# Shaping a Minibinder for a Glutathione S-Transferase Domain Protein

The target is a glutathione S-transferase domain-containing protein from Nostocales.

Target sequence: MNRTLYYHQQSNFLLKIRILLAEKNLDCELFEINLANKPPEFIKISPIGQVPVFVDEDGTVIWDSTLIAEYLDETYPQRSLLPKRFPHTA

Starting binder, the first parent sequence: QSLAALRELKRYLAAANRLAEAGVAKRLLFRFRGRIVRVEISEDAPDESVDAVLRRIRRGLREGERDVVVRVSRRTLRRIADEVAAQ

Structure prediction before any mutation:
Amino acid sequence: MNRTLYYHQQSNFLLKIRILLAEKNLDCELFEINLANKPPEFIKISPIGQVPVFVDEDGTVIWDSTLIAEYLDETYPQRSLLPKRFPHTA
Amino acid sequence: QSLAALRELKRYLAAANRLAEAGVAKRLLFRFRGRIVRVEISEDAPDESVDAVLRRIRRGLREGERDVVVRVSRRTLRRIADEVAAQ
């Protein structure tokens, strides 16, 4: 399962999450849900019909906007992504 | 009241079962009555009655825990979902 955020509308929440994802270099699919005509795949993810819903690659599912932001900030601290092996000096 | 809150909690847990059966979820987090409930799905968790799981969650909520963490087996989750489907 790819990392996916299901949402209903443009919002300050969506902007905050997009910034967090970019700062942490996380790939995430953004899937807009039409609440008047919910697709079957969304019903499997949110049987209670709520948005937003966040699904992480490790099987973590979160059903609350504030909690999604806190989760991303705490779970994905800045990482040092160094090209490894012996860098060549010449 | 208490019956409505219990029904809502059961709906979250039935949804958790559906996601676990689909292979999507191993851990679910949701907000309930102003608190965070984290459901960890583990094959090592004991098989419990529906009432036992619900009592543990409600006890944590009553005691003022900010994060109520419960570990549940797949069989226990399935039992909850079956009760929701029945009525």

Everything below about structure and binding is a computed prediction; no assay stands behind it.

## Strand 1 and its flanks

As far as predicted binding goes, Y12V + R27V + I36W is strongly detrimental, so the parent sequence stays unchanged. On binder helix 1, Tyr12 lies against the target's Ile48 and Trp63, while Val12 only grazes Trp63. On strand 1, Arg27 forms a salt bridge with the target's Asp58 and a hydrogen bond to Thr60. Val27 loses both, keeping the backbone hydrogen bonds to Gly59 and Val61. On strand 2, Trp36 stays on Leu67 and adds a hydrogen bond to Glu70. Binder Phe30 also comes away from Trp63. A likely contributor is that Val27 offers Asp58 no positive charge, though the three swaps cannot be separated.

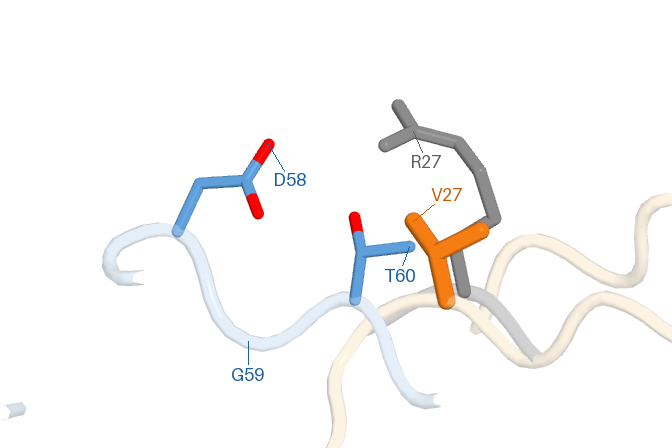
R27V beside the target's Asp58, Gly59 and Thr60, with the old side chain in gray, the new one in orange and the target in blue. These views use one predicted model apiece and draw its polar contacts as dashes; only those that persist from model to model count as bonds in the text.

With V24Y + L28A, predicted binding comes out about equal to the parent sequence, and neither swap is adopted. Residue 24 sits in the loop after helix 1, where Tyr24 covers the target's Met1 and Ile45 just as Val24 does. Leu28, on strand 1, touches Val61 and Trp63; the smaller Ala28 keeps only Trp63. The loop seems to have room for an aromatic ring, and the trimming at 28 appears tolerable in this pairing.

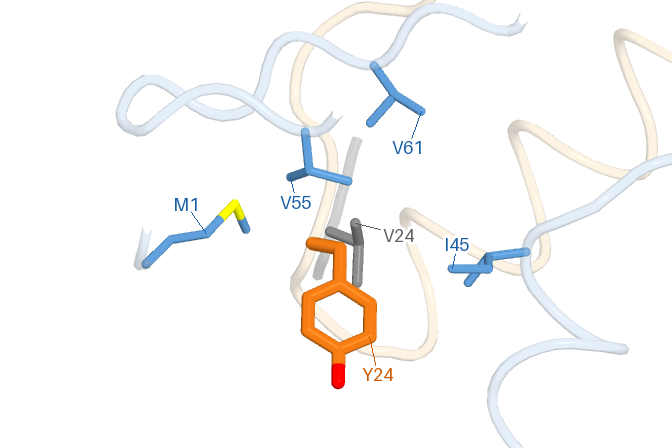
V24Y near the target's Met1, Ile45, Val55 and Val61.

Due to L19A + R27Y + R31Q, the predicted interaction is severely undermined, and the parent sequence stands. Leu19, on helix 1, fills a greasy patch made by the target's Ile45, Val61 and Trp63; Ala19 merely brushes that area. Tyr27 still rests on Thr60 but loses the salt bridge to Asp58 and the backbone hydrogen bond to Gly59. Gln31 gives up Arg31's salt bridge to Asp64. New contacts do appear, from binder Ala22 to Lys44 and from binder Arg66 to Glu70, yet they do not compensate. Lost bulk at 19 and lost charge at 27 and 31 probably all matter, in unknown shares.

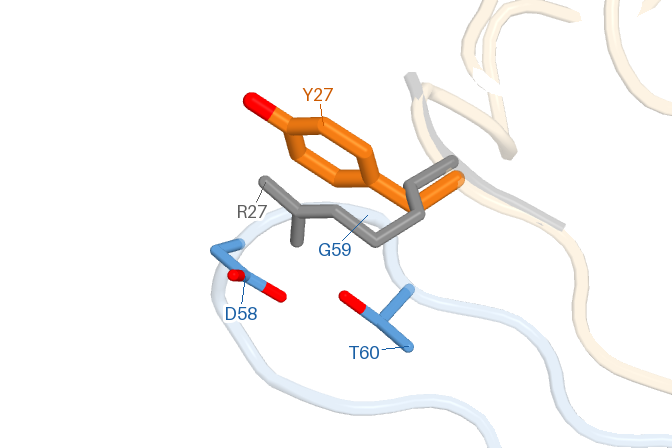
R27Y facing the target's Asp58, Gly59 and Thr60.

If R27E + F30L + S49D were made, predicted binding would probably be compromised, so none of these swaps goes forward. Glu27 keeps its backbone hydrogen bonds to the target's Gly59 and Val61, and a hydrogen bond to Thr60, but the salt bridge to Asp58 is gone. Two negative charges now sit near each other, a plausible source of repulsion. Leu30 only skims Trp63, where Phe30 rested firmly. Residue 49, in a binder loop, has no lasting contact with the target either way.

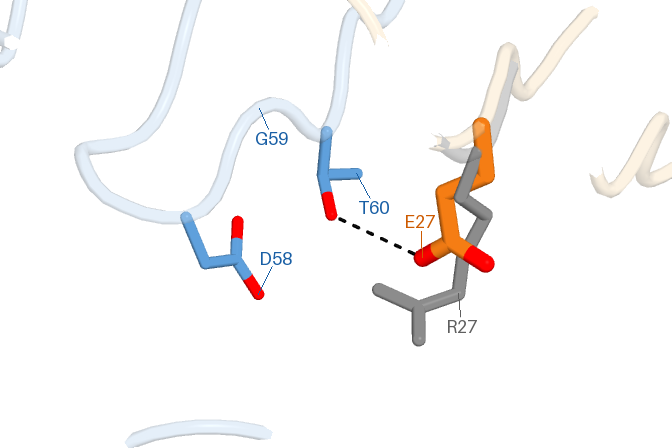
R27E next to the target's Asp58, Gly59 and Thr60.

## Helix 1, its loop and strand 2

As far as predicted binding goes, A15M + L28I is detrimental, and the parent sequence is kept. Ala15, on helix 1, nestles against the target's Pro47 and Trp63. Met15 reaches Ile48 as well, but binder Tyr12 then loses Ile48. Ile28 holds Trp63 without Val61, and Arg31 no longer packs against Asp64. A longer side chain at 15 may be crowding its neighbors, though the pair leaves that unproven.

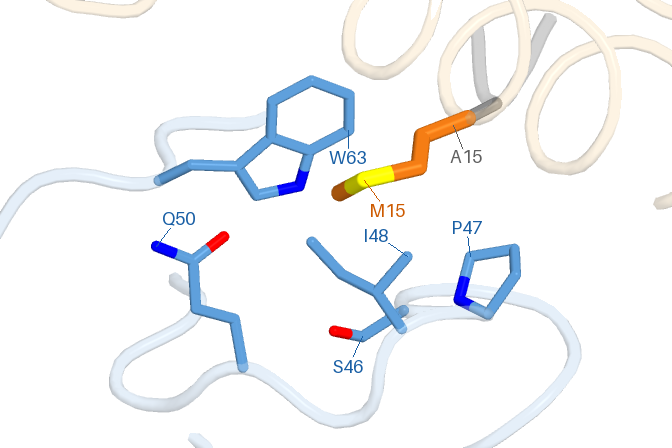
A15M among the target's Ser46, Pro47, Ile48, Gln50 and Trp63.

With V24I + I36T + R66E, predicted binding comes out about equal to the parent sequence, which therefore stays in place. Ile24 keeps the target's Met1 but drops Ile45. On strand 2, Thr36 still sits against Leu67 despite being smaller and more polar. Residue 66 has no steady partner before or after. Elsewhere, binder Arg31 trades its salt bridge with Asp64 for contact with Leu67, and Arg18 leaves Pro47. The contacts do not show why these losses cost so little.

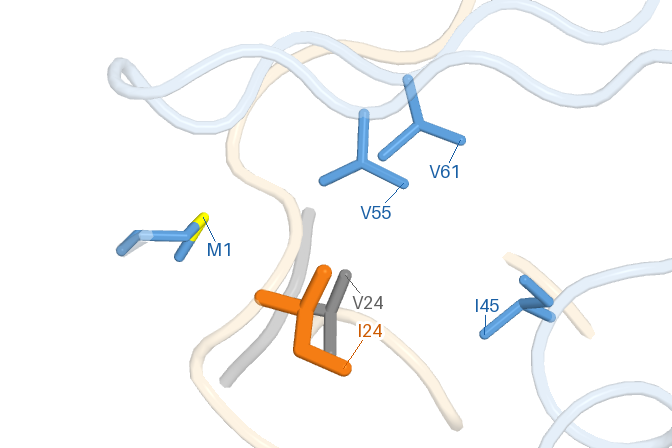
V24I near the target's Met1, Ile45, Val55 and Val61.

Due to L9A + L19A + L29K, the predicted interaction is undermined, and the parent sequence is retained. Residue 9 does not meet the target in either form. Ala19 keeps Ile45 but abandons Val61 and Trp63. On strand 1, Lys29 preserves the backbone hydrogen bonds to Val61 and Trp63 and still touches Ile62, yet loses Leu67. Binder Val24 gains Val55, and Arg27's side chain gains a hydrogen bond to the backbone of Asp58. A charged side chain is probably a poor match for greasy Leu67, although L19A may be as much to blame.

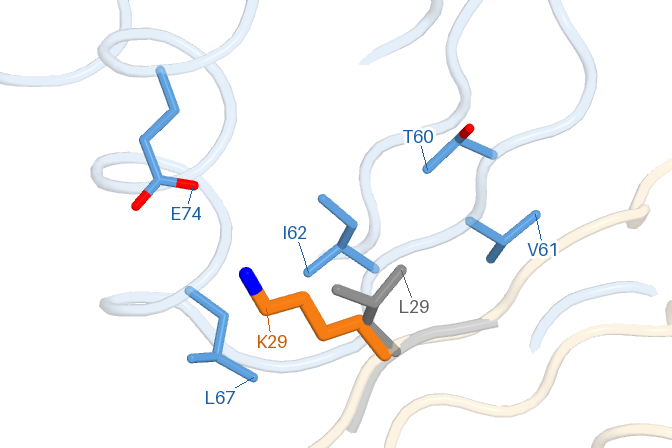
L29K by the target's Thr60, Val61, Ile62, Leu67 and Glu74.

If Y12R + I36T were made, predicted binding would probably be improved, so both swaps are carried forward into a new parent sequence. Arg12 gives up Tyr12's contact with the target's Ile48 but stays against Trp63. Thr36 holds on to Leu67. Nearby, binder Arg31 moves its salt bridge from Asp64 to Glu70, and Ala25 settles on Val61. An arginine can sit favorably against an aromatic ring, which may help at 12. I36T also belongs to an earlier design that comes out level, but neither swap is tested alone.

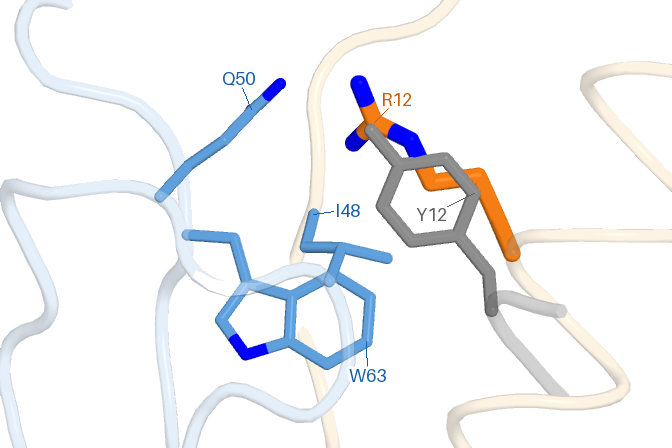
Y12R beside the target's Ile48, Gln50 and Trp63.

## Helix 1 and the loop after it

As far as predicted binding goes, A20V + A22D is detrimental, and the parent sequence remains as it was. Both residues are on helix 1. Residue 20 touches nothing on the target, and residue 22 only grazes Lys44, whether it is Ala or Asp. A negative charge near a lysine might be expected to help, but no salt bridge forms, and the contacts do not explain the loss.

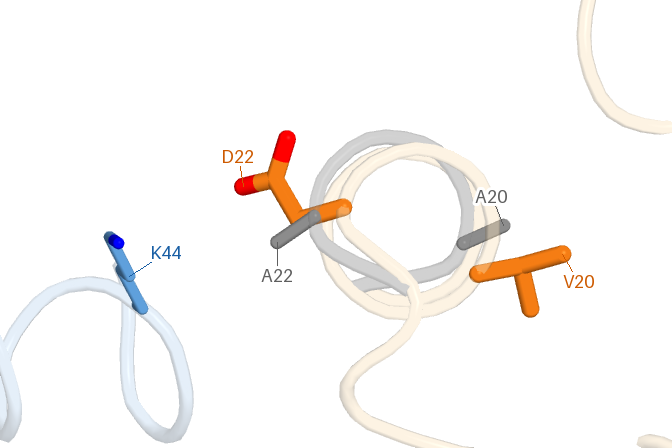
A22D and A20V, with the target's Lys44.

With L19R + V24L, predicted binding comes out far weaker than for the parent sequence, and both swaps are dropped. Leu19 touches the target's Ile45, Pro47, Val61 and Trp63, while Val24 covers Ile45. In the new design neither side chain can be placed reliably, so there are no new contacts to interpret. Putting a charge into the greasy patch under residue 19 is a reasonable suspect.

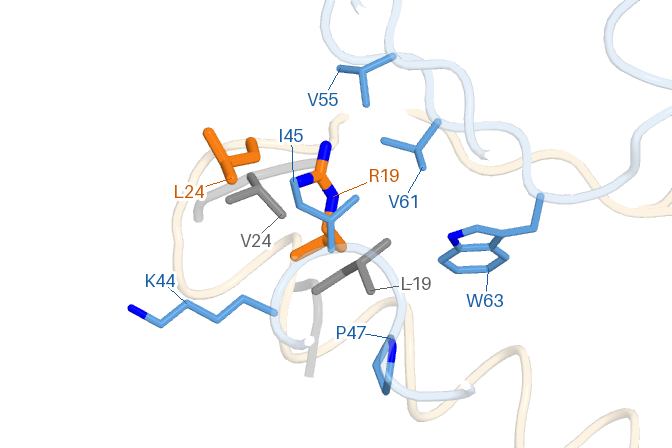
L19R and V24L around the target's Lys44, Ile45, Pro47, Val55, Val61 and Trp63.

Due to A15S + V24I + T36S, the predicted interaction is undermined, so the parent sequence carries on. Ser15 stays on the target's Pro47 and Trp63, and Ser36 stays on Leu67. Ile24 only skims Ile45, Gly59 and Val61, where Val24 sat firmly on Ile45. Binder Leu19 also loses Pro47. The looser fit at 24 may contribute, but Ile24 also appears in a design that comes out level, so it is not clearly the cause.

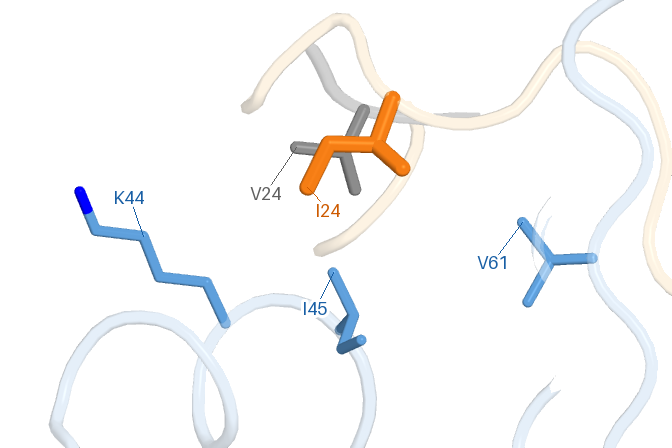
V24I near the target's Lys44, Ile45 and Val61.

If A15P + V24H were made, predicted binding would probably be untouched, and the parent sequence is not replaced. Pro15 touches the target's Pro47, Ile48 and Trp63, one neighbor more than Ala15. His24 leaves Ile45 and only brushes Met1 and Gly59. Binder Arg12 loses Trp63, Leu19 loses Pro47 and Ala25 loses Val61. Proline usually strains a helix, so the level result is surprising, and the contacts do not account for it.

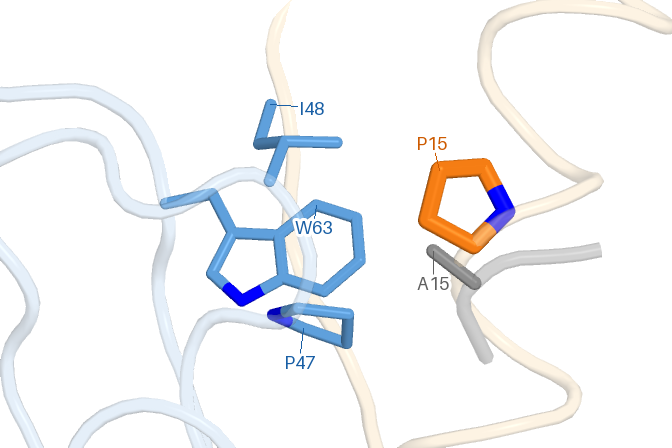
A15P against the target's Pro47, Ile48 and Trp63.

As far as predicted binding goes, A4L + K10R + A81G is beneficial, and all three swaps enter the parent sequence. Residues 4 and 10 lie on helix 1 and residue 81 on helix 3, and none of them touches the target before or after. The one new contact is indirect: binder Ala22 now rests on Lys44. Any benefit may come through the binder's own fold, but the contacts cannot show this or single out a swap.

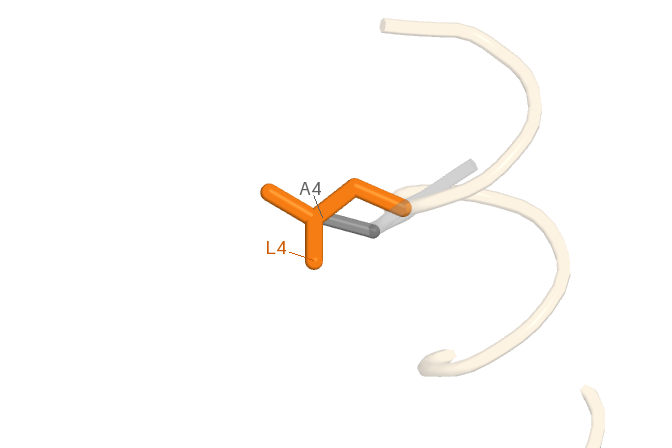
A4L on binder helix 1, with no target residue close enough to be drawn.

## Strand 1 facing helix 1

With R12I + L28Y + R31N, predicted binding comes out far weaker than for the parent sequence, which is left alone. Arg12 now only grazes the target's Ile48, Gln50 and Trp63; Ile12 sits more firmly on Trp63. Tyr28 keeps Val61 and Trp63 and adds a hydrogen bond to Trp63. Asn31 still touches Asp64 but loses Arg31's hydrogen bond to Thr66 and salt bridge to Glu70. Since the other two positions keep or gain contact, the missing charge at 31 is a fair suspect, not a proven one.

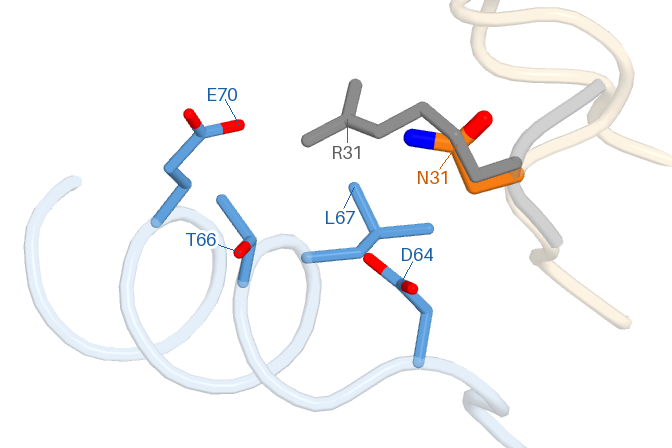
R31N with the target's Asp64, Thr66, Leu67 and Glu70.

Due to R12E + R27Q + L29Y, the predicted interaction is severely undermined, and the parent sequence holds. Glu12 only brushes the target's Trp63. Gln27 keeps its hydrogen bond to Thr60 but loses the salt bridge to Asp58 and the backbone hydrogen bond to Gly59. Tyr29 rests on Thr60 and Ile62, not Leu67. Binder Arg31 also lets go of Thr66 and Glu70. Gln27 is polar but uncharged, which suggests that polarity alone cannot replace arginine opposite Asp58.

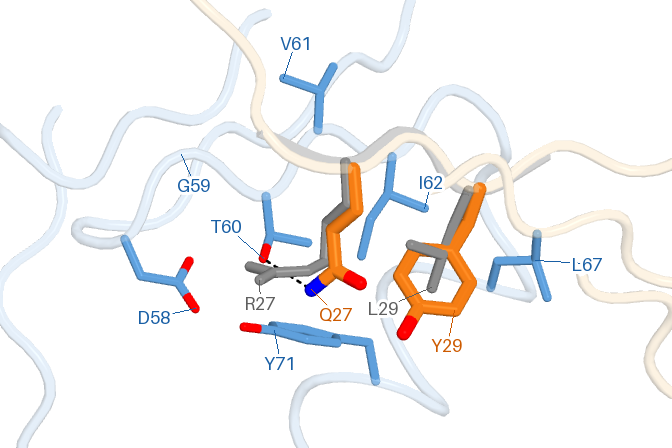
L29Y and R27Q along the target's Asp58, Gly59, Thr60, Val61, Ile62, Leu67 and Tyr71.

If A15Y + L19Y were made, predicted binding would probably be badly compromised, so neither swap is kept. Tyr15 adds the target's Ile48 to Trp63. Tyr19 keeps all of Leu19's partners, adds Ser46 and Val53, and gains a hydrogen bond to Ser46. Yet binder Leu29 loses its backbone hydrogen bond to Trp63, and Arg31 loses Thr66. Two bulky rings on one helix face may push strand 1 out of place.

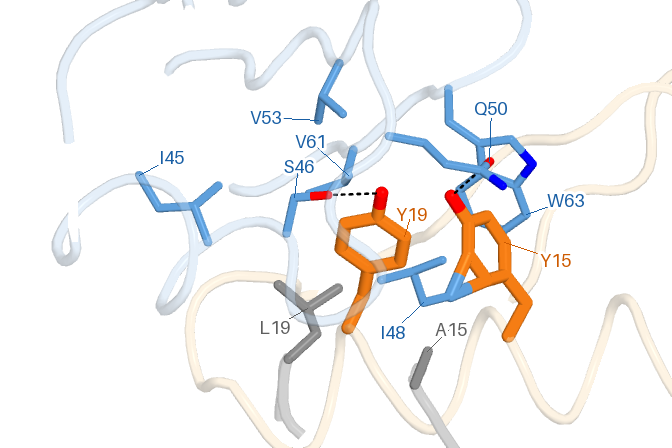
L19Y and A15Y among the target's Ile45, Ser46, Ile48, Gln50, Val53, Val61 and Trp63.

As far as predicted binding goes, V24M + A25M + L29R is strongly detrimental, and the parent sequence is unchanged. Met24 stays on the target's Ile45, and Met25 presses on Val61, which Ala25 only grazed. Arg29 keeps its backbone hydrogen bonds, touches Ile62 and Tyr71 and forms a salt bridge with Glu74, but it leaves Leu67. The new salt bridge does not rescue the design, perhaps because a charge suits this greasy spot poorly.

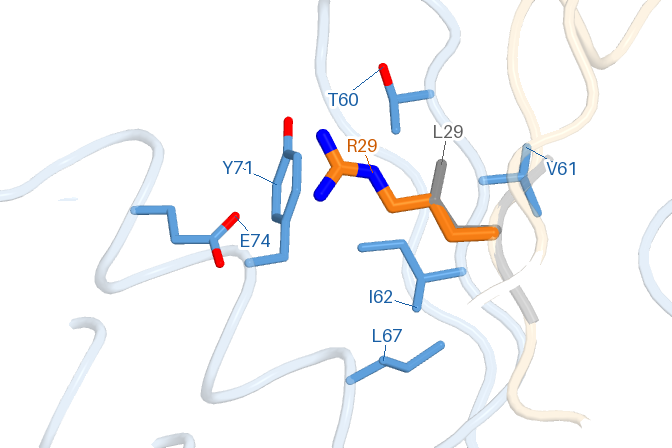
L29R near the target's Thr60, Val61, Ile62, Leu67, Tyr71 and Glu74.

With R12L + A25Q, predicted binding comes out far weaker than for the parent sequence, and both swaps are set aside. Leu12 skims the target's Ile48 and Trp63, much as Arg12 does, while Gln25 has no steady contact. Binder Lys26 and Arg27 both lose their backbone hydrogen bonds to Gly59. That suggests a disturbed start to strand 1, though which swap causes it is unclear.

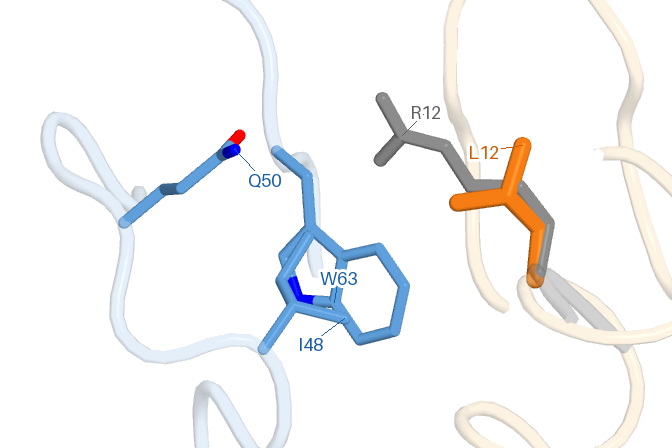
R12L by the target's Ile48, Gln50 and Trp63.

The overall best design is the starting binder with Y12R + I36T + A4L + K10R + A81G, and it is predicted to bind far better than the start.

Final binder: QSLLALRELRRRLAAANRLAEAGVAKRLLFRFRGRTVRVEISEDAPDESVDAVLRRIRRGLREGERDVVVRVSRRTLRRIGDEVAAQ

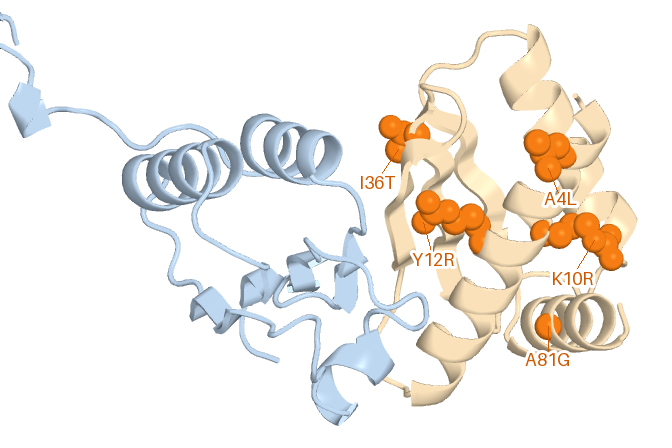
The whole final complex, with the target in pale blue, the binder in pale orange and the changed side chains as orange spheres.

## What this target wants from a binder

The predictions favor a strand 1 that pairs its backbone with the target's Gly59, Val61 and Trp63. At its start they favor arginine at 27, opposite Asp58: valine, tyrosine, glutamate and glutamine all appear in weaker designs, always in company. Arginine at 31, near Asp64 and Glu70, follows the same pattern, with glutamine and asparagine both in much weaker designs.

Between them, Leu29 suits Ile62 and Leu67; lysine, tyrosine and arginine there all accompany losses. Position 28 is less strict, since alanine comes out level in one pairing.

On helix 1, Leu19 is the greasy anchor, and smaller, charged or bulkier aromatic replacements all coincide with weaker predictions. Position 15 favors a small residue: methionine and tyrosine go with losses, but so does serine, while proline comes out level. Arginine looks best at 12, near Trp63, though no swap there is isolated.

The loop at 24 tolerates variety, and threonine at 36 is enough to meet Leu67. What to avoid is removing positive charge opposite the target's acidic residues, putting charge into its greasy patches, or counting a new contact as a gain in itself.